# Designing a minibinder for a pentapeptide repeat-containing protein

The target was a pentapeptide repeat-containing protein from Paracoccaceae.

Target sequence: MIPSLKEDCSQCAALCCLALSIDRSEHFAIDKPAGVPCPNLDGHHCKIHRWLRVEGFSGCTVYSCGGAGQRVTQELFAGQSWRDDPALTVPMMEAFRGMRAIQDRLAILIAAQENLPLDAQDQATVSEMIGWLLPDAVDFDVVRFFPGSVREGEIDLFLPGLRRYVQR

Starting binder: MARRSRGSTKEQLLIVAIQLDFHEEEKRERRRRRRRGRGDDFSYLLRLQIQFREAKRELERLSRRRRRRR

Backbone model:
């Protein structure tokens, strides 16, 4: 089945709130190191969610993980959370980084498949690459090592050529 | 999956081009950050997402203007 490309935070262990560092700015009212949960988390829900903009966290109203958070939580960790088992913190952060790279590329490949008049060769290539990103069972090592992998590189070398379908 | 769009608009094609451009920019920025020893942070990811959403909004606005001129 094709996973959602939209965040579904009800199915996620709040991985962006854990894994991403924050530098104080007009979009985020605090500094936060990566791997330290946001102080506004209560369980896996933001306790200031209704007041993000007035509390100086407008960035949280815009950001999307592209569905990486729930894929990691549900497909790799069976719904488990670093909050209940701190030994999962580092593995979940590593998987989240890899899954964001996967979801970013999946979104582009699916958009290309749906919207570009691909020739037969490119259609087959896009379908094959989507298949690499949607295995029947996700593997932790495949996901966490996807950044820098051969397959990431092959996708990244292929994608620029798709602009030929848009130009003129 | 829905059937491939009959009459994919120029808007839909151009949105894919914007996605491709931002993918390339993200790759360049990630390389720069790695050379400086920096990991991912909300600010750089957010900046790219805001720019992408603004480009899509402008494209959609121009597309509506073209339809009205018919």
């Amino acid at each position: 089945m094709i996973p959602s490309l939209k965040e579904d935070c009800s199915q996620c262990a709040a991985l962006c709130c854990l894994a991403l560092s924050i530098d104080r700015s007009e979009h985020f009212a605090i500094d936060k190191p990566a791997g330290v949960p946001c102080p506004n988390l209560d369980g896996h829900h933001c306790k200031i969610h209704r007041w993000l903009r007035v509390e100086g966290f407008s960035g949280c109203t815009v950001y999307s993980c592209g569905g990486a958070g729930q894929r990691v939580t549900q497909e790799l960790f069976a719904g488990q959370s670093w909050r209940d088992d701190p030994a999962l913190t580092v593995p979940m952060m590593e998987a989240f980084r890899g899954m964001r790279a996967i979801q970013d590329r999946l979104a582009i490949l699916i958009a290309a498949q749906e919207n570009l008049p691909l020739d037969a060769q490119d259609q087959a290539t896009v379908s094959e690459m989507i298949g690499w990103l949607l295995p029947d069972a996700v593997d932790f090592d495949v996901v966490r090592f996807f950044p820098g992998s051969v397959r990431e590189g092959e996708i990244d070398l292929f994608l620029p050529g798709l602009r030929r379908y848009v130009q003129r | 999956m829905a059937r491939r769009s009959r009459g994919s608009t120029k808007e839909q094609l151009l949105i894919v081009a914007i996605q491709l451009d931002f993918h390339e920019e993200e790759k360049r920025e990630r390389r720069r950050r790695r050379r400086r020893g920096r990991g991912d942070d909300f600010s750089y990811l957010l900046r790219l997402q805001i720019q992408f959403r603004e480009a899509k909004r402008e494209l959609e606005r121009l597309s509506r203007r073209r339809r009205r001129r018919r």

All structures and changes in binding described here were predicted by computation, not measured.

## The first helix and the connecting loop

Carrying H23T/R38Y/L45Y, the binder was probably far weaker than the starting design. Binder H23 had lain against target R105, I108 and L159 and hydrogen-bonded to D156, while binder R38 had paired with target D23 and binder L45 had touched target L20 and Y63. The variant could not be placed reliably, so the cause remained open.

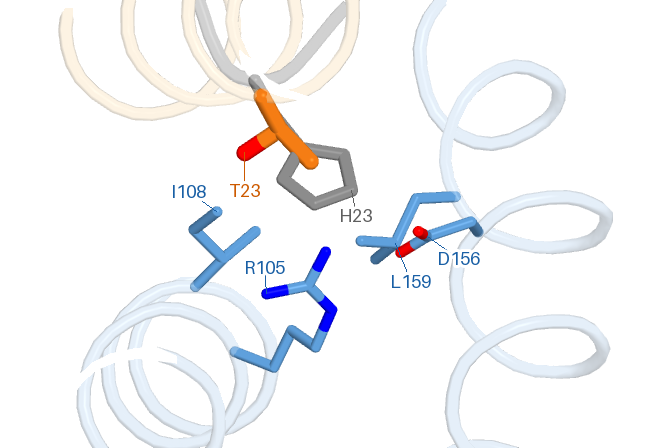
H23T near target R105, I108, D156 and L159, with the old side chain gray, the new one orange and the target's residues blue. The close-ups each come from a single predicted structure, whose polar contacts are dashed; the description keeps to bonds found in a majority of the models.

With D21E/D40F/D41H, the binder was predicted to bind much less readily. Binder D21 and D40 had formed salt bridges with target R163 and R100, respectively. Phenylalanine cannot replace such a charge, which may have outweighed any relief from removing binder D41 beside the acidic target D23, but no dependable structure emerged.

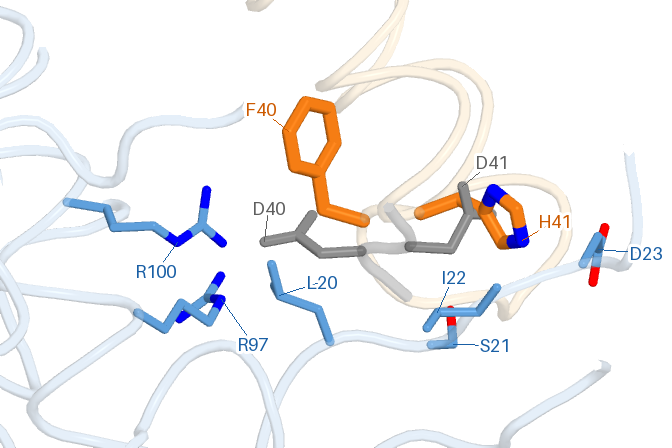
D40F/D41H near target S21, D23, R97 and R100.

The D40E/L45V variant's affinity was estimated to be close to that of the running best, still the starting design. Glutamate kept the salt bridge to target R100, and valine still reached target Y63, though not L20. Both conservative replacements appeared tolerable, but neither was kept.

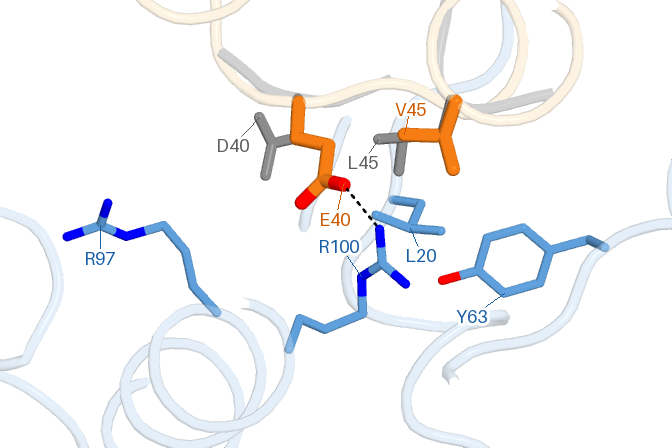
D40E/L45V with target L20, Y63, R97 and R100.

## The second helix and its neighbors

Carrying F42Y/R53Y, the binder was probably weaker than the running best. Binder F42 had nestled among target L20, I22, F28 and Y63, with a backbone hydrogen bond to S21. Tyrosine touched only target L20 and R97, perhaps because its hydroxyl did not fit. Binder Y53 also lacked arginine's hydrogen bond to the target V62 backbone.

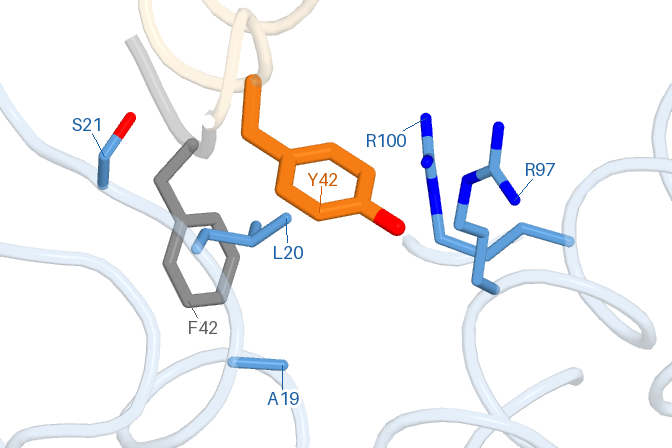
F42Y near target L20, S21 and R97, with the old binder laid onto the new pose.

With E24I/Q49I, the binder was expected to bind less readily. Binder I24 gained contact with target P160. However, binder Q49 had rested on target Y63 and hydrogen-bonded to the S64 backbone, and isoleucine, shorter and nonpolar, did neither. That loss may have exceeded the gain.

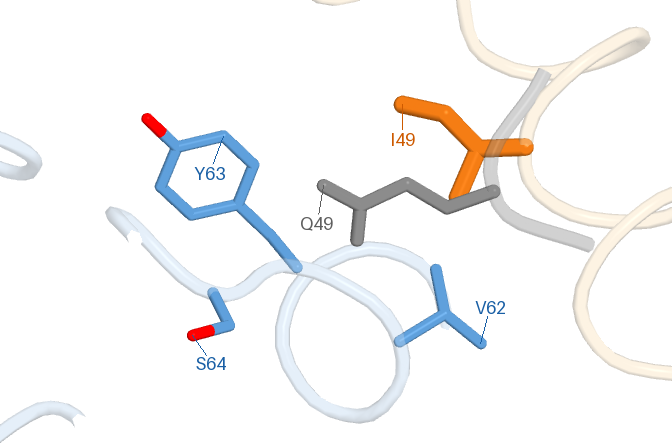
Q49I beside target V62, Y63 and S64.

The L20M/R53Q variant's affinity was estimated to be lower than that of the running best. Binder M20 kept target L162 and R163 but lost L159. Binder Q53 made no lasting contact, suggesting that arginine's reach to target V62 mattered.

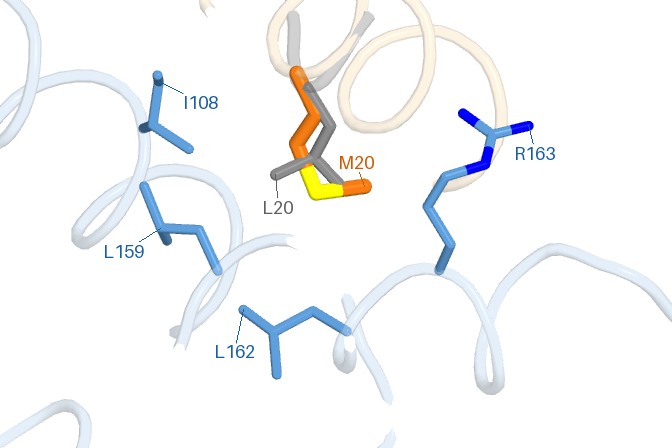
L20M among target I108, L159, L162 and R163.

## The loop and the middle of the first helix

Carrying K27H/D40L, the binder was probably far weaker than the running best. Binder K27 had lain against target D156, and leucine at binder position 40 could not pair with target R100. Lost charge complementarity was a plausible cause, although the modelled complex was too uncertain to show it.

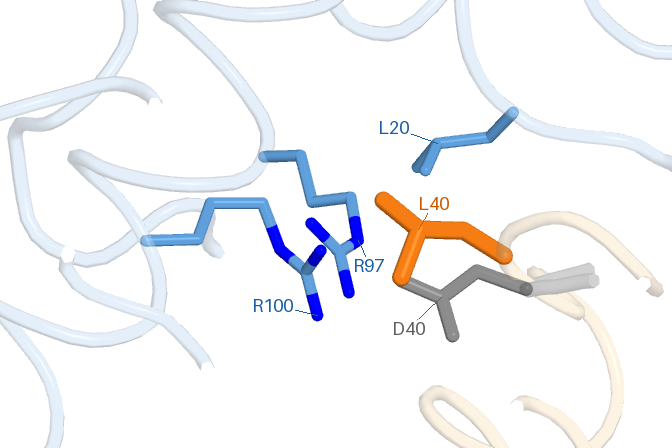
D40L near target L20, R97 and R100.

With Q19M/G39I, the binder was predicted to bind more readily, and this variant became the running best. Binder Q19 had only grazed target A107, I108 and A111, whereas methionine settled against all three, as suits a flexible nonpolar chain on a hydrophobic patch. In the loop, isoleucine added contact with target R97 where glycine had offered none. Either replacement could have contributed.

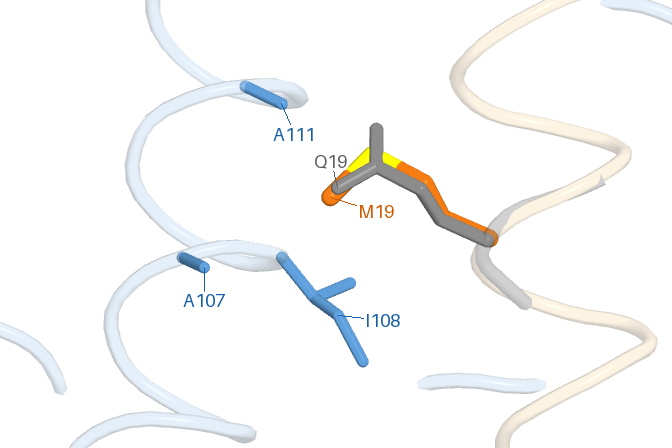
Q19M against target A107, I108 and A111.

The H23E/D40E/F42S variant's affinity was estimated to be far below that of the running best. The binder shifted on the target. Its E23 paired with target R105 but sat near the acidic D104 and D156, a likely source of repulsion. Binder E40 lost aspartate's links to target S21, R97 and R100, and the small S42 gave up phenylalanine's hydrophobic contacts.

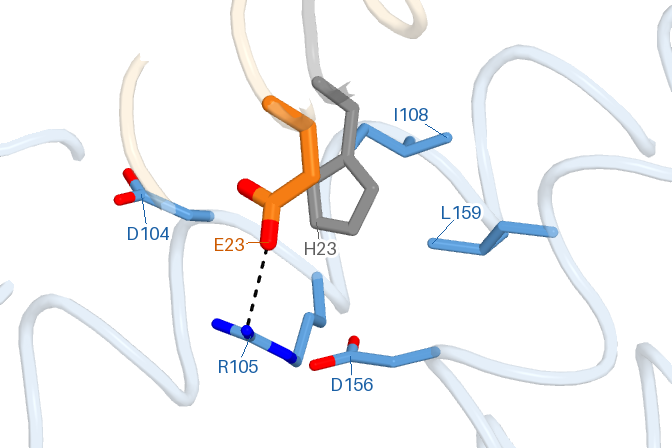
H23E among target D104, R105, I108, D156 and L159.

## The contact faces of both helices

Carrying L20I/S43N/L46I, the binder was probably stronger than the running best, which it replaced. Binder S43 had scarcely reached the target, but the longer asparagine hydrogen-bonded to target S25 and the D23 backbone and touched F28. Binder I46 added target Y63 to leucine's contacts with H27, F28, G59 and V62. Binder I20 lost target L159, so the second helix seemed the likelier source of the gain.

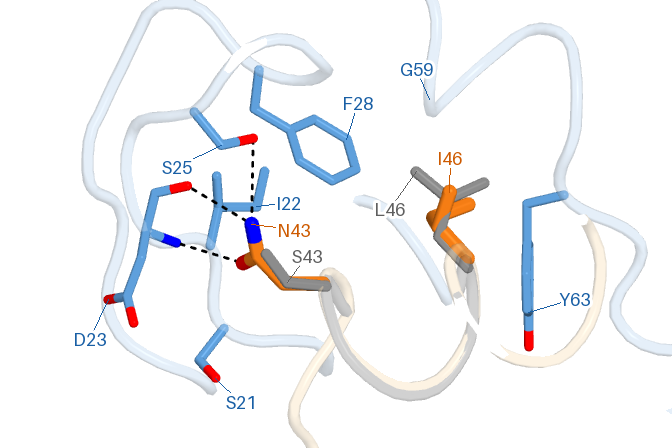
S43N/L46I with target D23, S25, F28, G59 and Y63.

With I20Y/R53L, the binder was expected to bind much less readily. The bulky tyrosine traded target L162 for L159 and P160, and binder K27 lost its hydrogen bond to the target D156 backbone, suggesting a disturbed first helix. Binder L53 could not supply arginine's hydrogen bond to target V62.

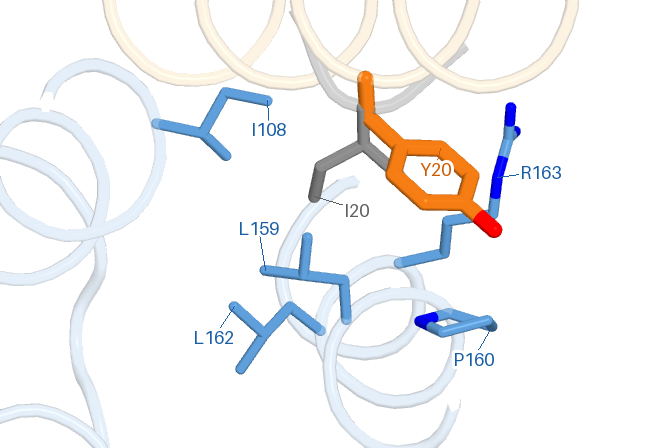
I20Y among target L159, P160, L162 and R163.

The Q12K/I50M variant's affinity was estimated to be similar to that of the running best. Binder K12 still touched target N115, and binder M50 still covered target H27 and V62. These positions seemed permissive, and the running best stayed unchanged.

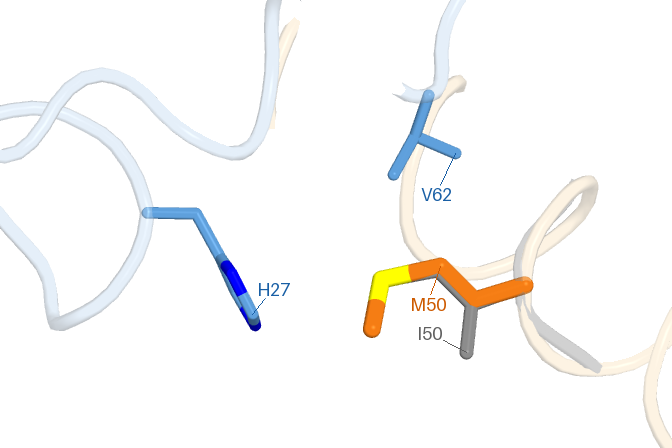
I50M beside target H27 and V62.

Carrying D40E/I46Y, the binder was probably weaker than the running best. Binder E40 kept its bonds to target S21 and R100 but lost the salt bridge to R97, which binder I39 also stopped touching. Binder Y46 lost target Y63. Since D40E had been tolerated in an earlier background, the large ring was a suspect, though not an isolated cause.

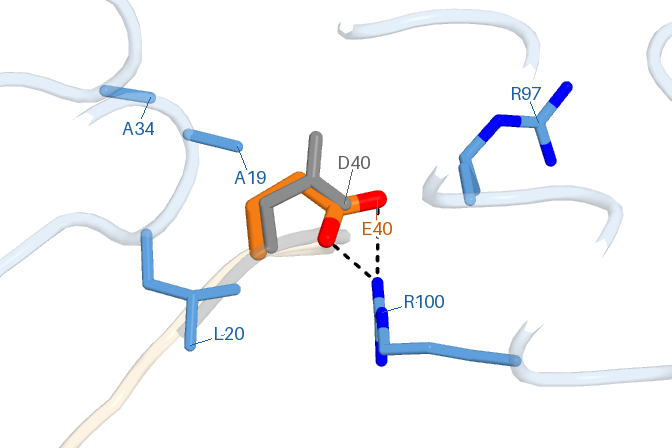
D40E near target L20, R97 and R100.

With Q12L/M19G, the binder was predicted to bind less readily. Binder L12 preserved the contact with target N115, while glycine left the target's A107, I108 and A111 patch nearly bare. Glycine also tends to destabilize helices, so position 19 was the likelier cause.

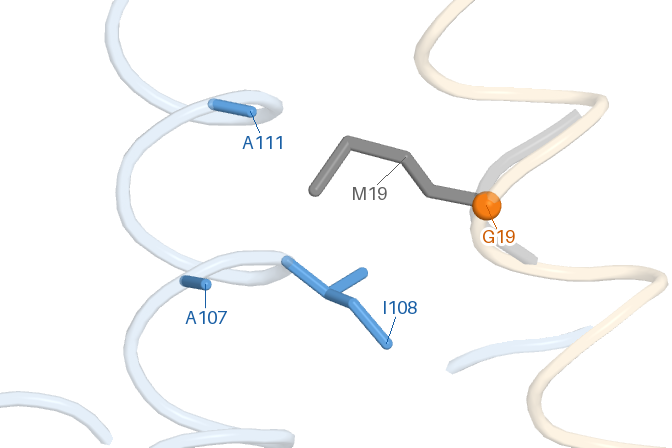
M19G opposite target A107, I108 and A111.

## The start of the second helix and the flanking contacts

The F42M/L45I variant's affinity was estimated to be close to that of the running best, and it was not kept. Binder M42 reproduced phenylalanine's contacts with target L20, I22, F28 and Y63, so an aromatic ring appeared dispensable. Binder I45, like valine before it, kept target Y63 and lost L20.

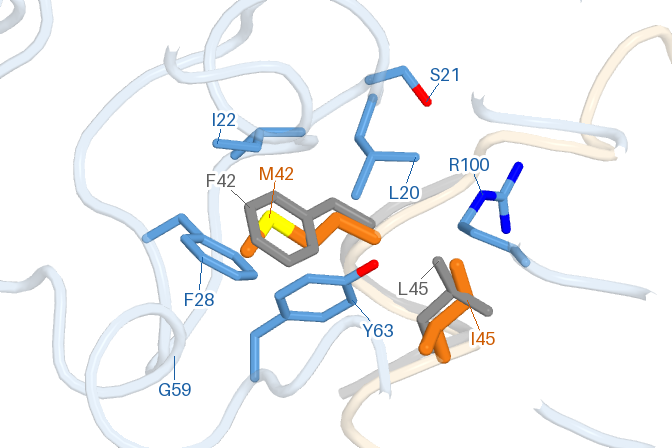
F42M/L45I with target L20, I22, F28 and Y63.

Carrying D21S/R30D/N43H, the binder was probably weaker than the running best. Binder S21 reduced the salt bridge with target R163 to a hydrogen bond, although binder E24 now paired with that arginine. Binder D30 lost the salt bridge to target E152, and binder H43 kept only the bond to target S25. The cost may have been shared.

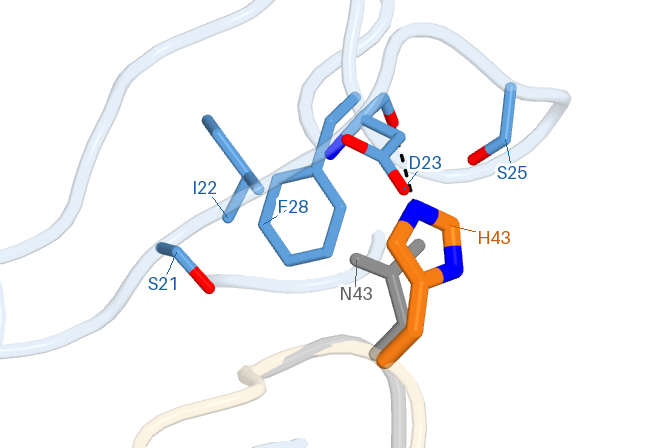
N43H near target D23, S25 and F28.

With L13I/F42Q, the binder was expected to bind about as before, and the running best stood. Binder I13 retained target L116 and V166. Binder Q42, though polar, kept phenylalanine's contacts and the backbone bond to target S21, suggesting that fit mattered here more than strict hydrophobicity.

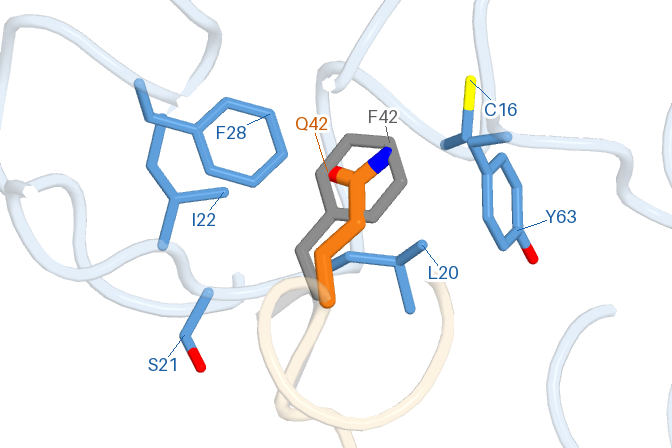
F42Q among target L20, S21, I22, F28 and Y63.

The L13I/D40P variant's affinity was estimated to be lower than that of the running best. Binder I13 again preserved its contacts, which pointed to position 40. Proline has neither a charge nor a backbone NH, and it lost the bonds to target S21, R97 and R100.

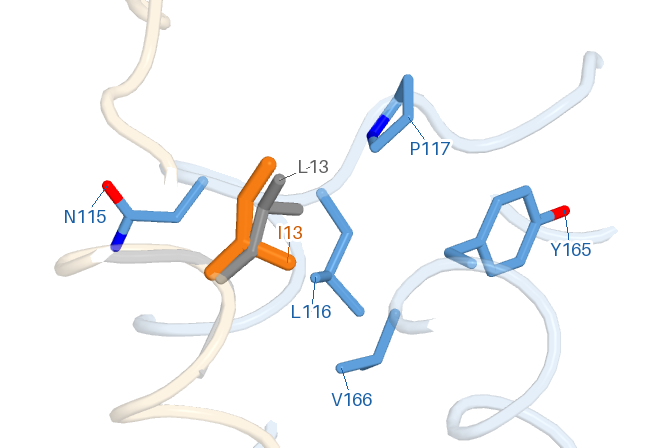
L13I near target L116 and V166.

Carrying H23F/I46H, the binder was probably far weaker than the running best. Binder F23 kept histidine's neighbors but could not hydrogen-bond to target D156. Binder H46 brought a polar ring into a largely nonpolar site and lost target Y63. These modest contact changes did not fully explain so large a drop.

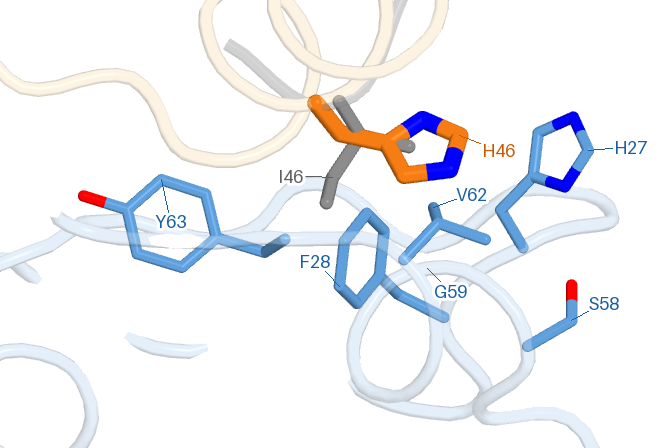
I46H among target H27, F28, G59, V62 and Y63.

## What the target wants from a binder

The best design carried Q19M/L20I/G39I/S43N/L46I. It was predicted to bind far more strongly than the starting design, with a confidently modelled interface.

Final binder: MARRSRGSTKEQLLIVAIMIDFHEEEKRERRRRRRRGRIDDFNYLIRLQIQFREAKRELERLSRRRRRRR

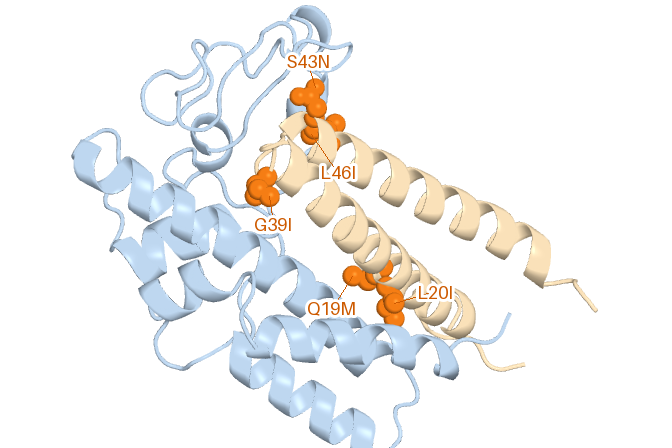
The final complex, with the target pale blue, the binder pale orange and side chains that differ from the start as orange spheres.

On the binder's first helix, the predictions favored methionine at 19 for target A107, I108 and A111, and a branched aliphatic residue at 20 for target L162 and R163. They also favored keeping binder D21 opposite target R163 and binder H23 bonded to target D156. Every variant replacing that histidine fared far worse, though always alongside other changes.

In the binder's loop, they favored isoleucine at 39 against target R97 and an acid at 40, preferably aspartate, for target R97 and R100. On the second helix, position 42 accepted phenylalanine, methionine or glutamine between target L20, I22, F28 and Y63. The preferred design placed asparagine at 43 by target D23 and S25 and isoleucine at 46 against target F28, V62 and Y63. It retained binder Q49 and R53, which hydrogen-bonded to the target backbone at S64 and V62.

Binder positions 12, 13, 45 and 50 tolerated modest changes. The predictions argued against glycine at 19, rings at 20 and 46, tyrosine or serine at 42, and uncharged residues at 40, with the caution that each was tested only in combination.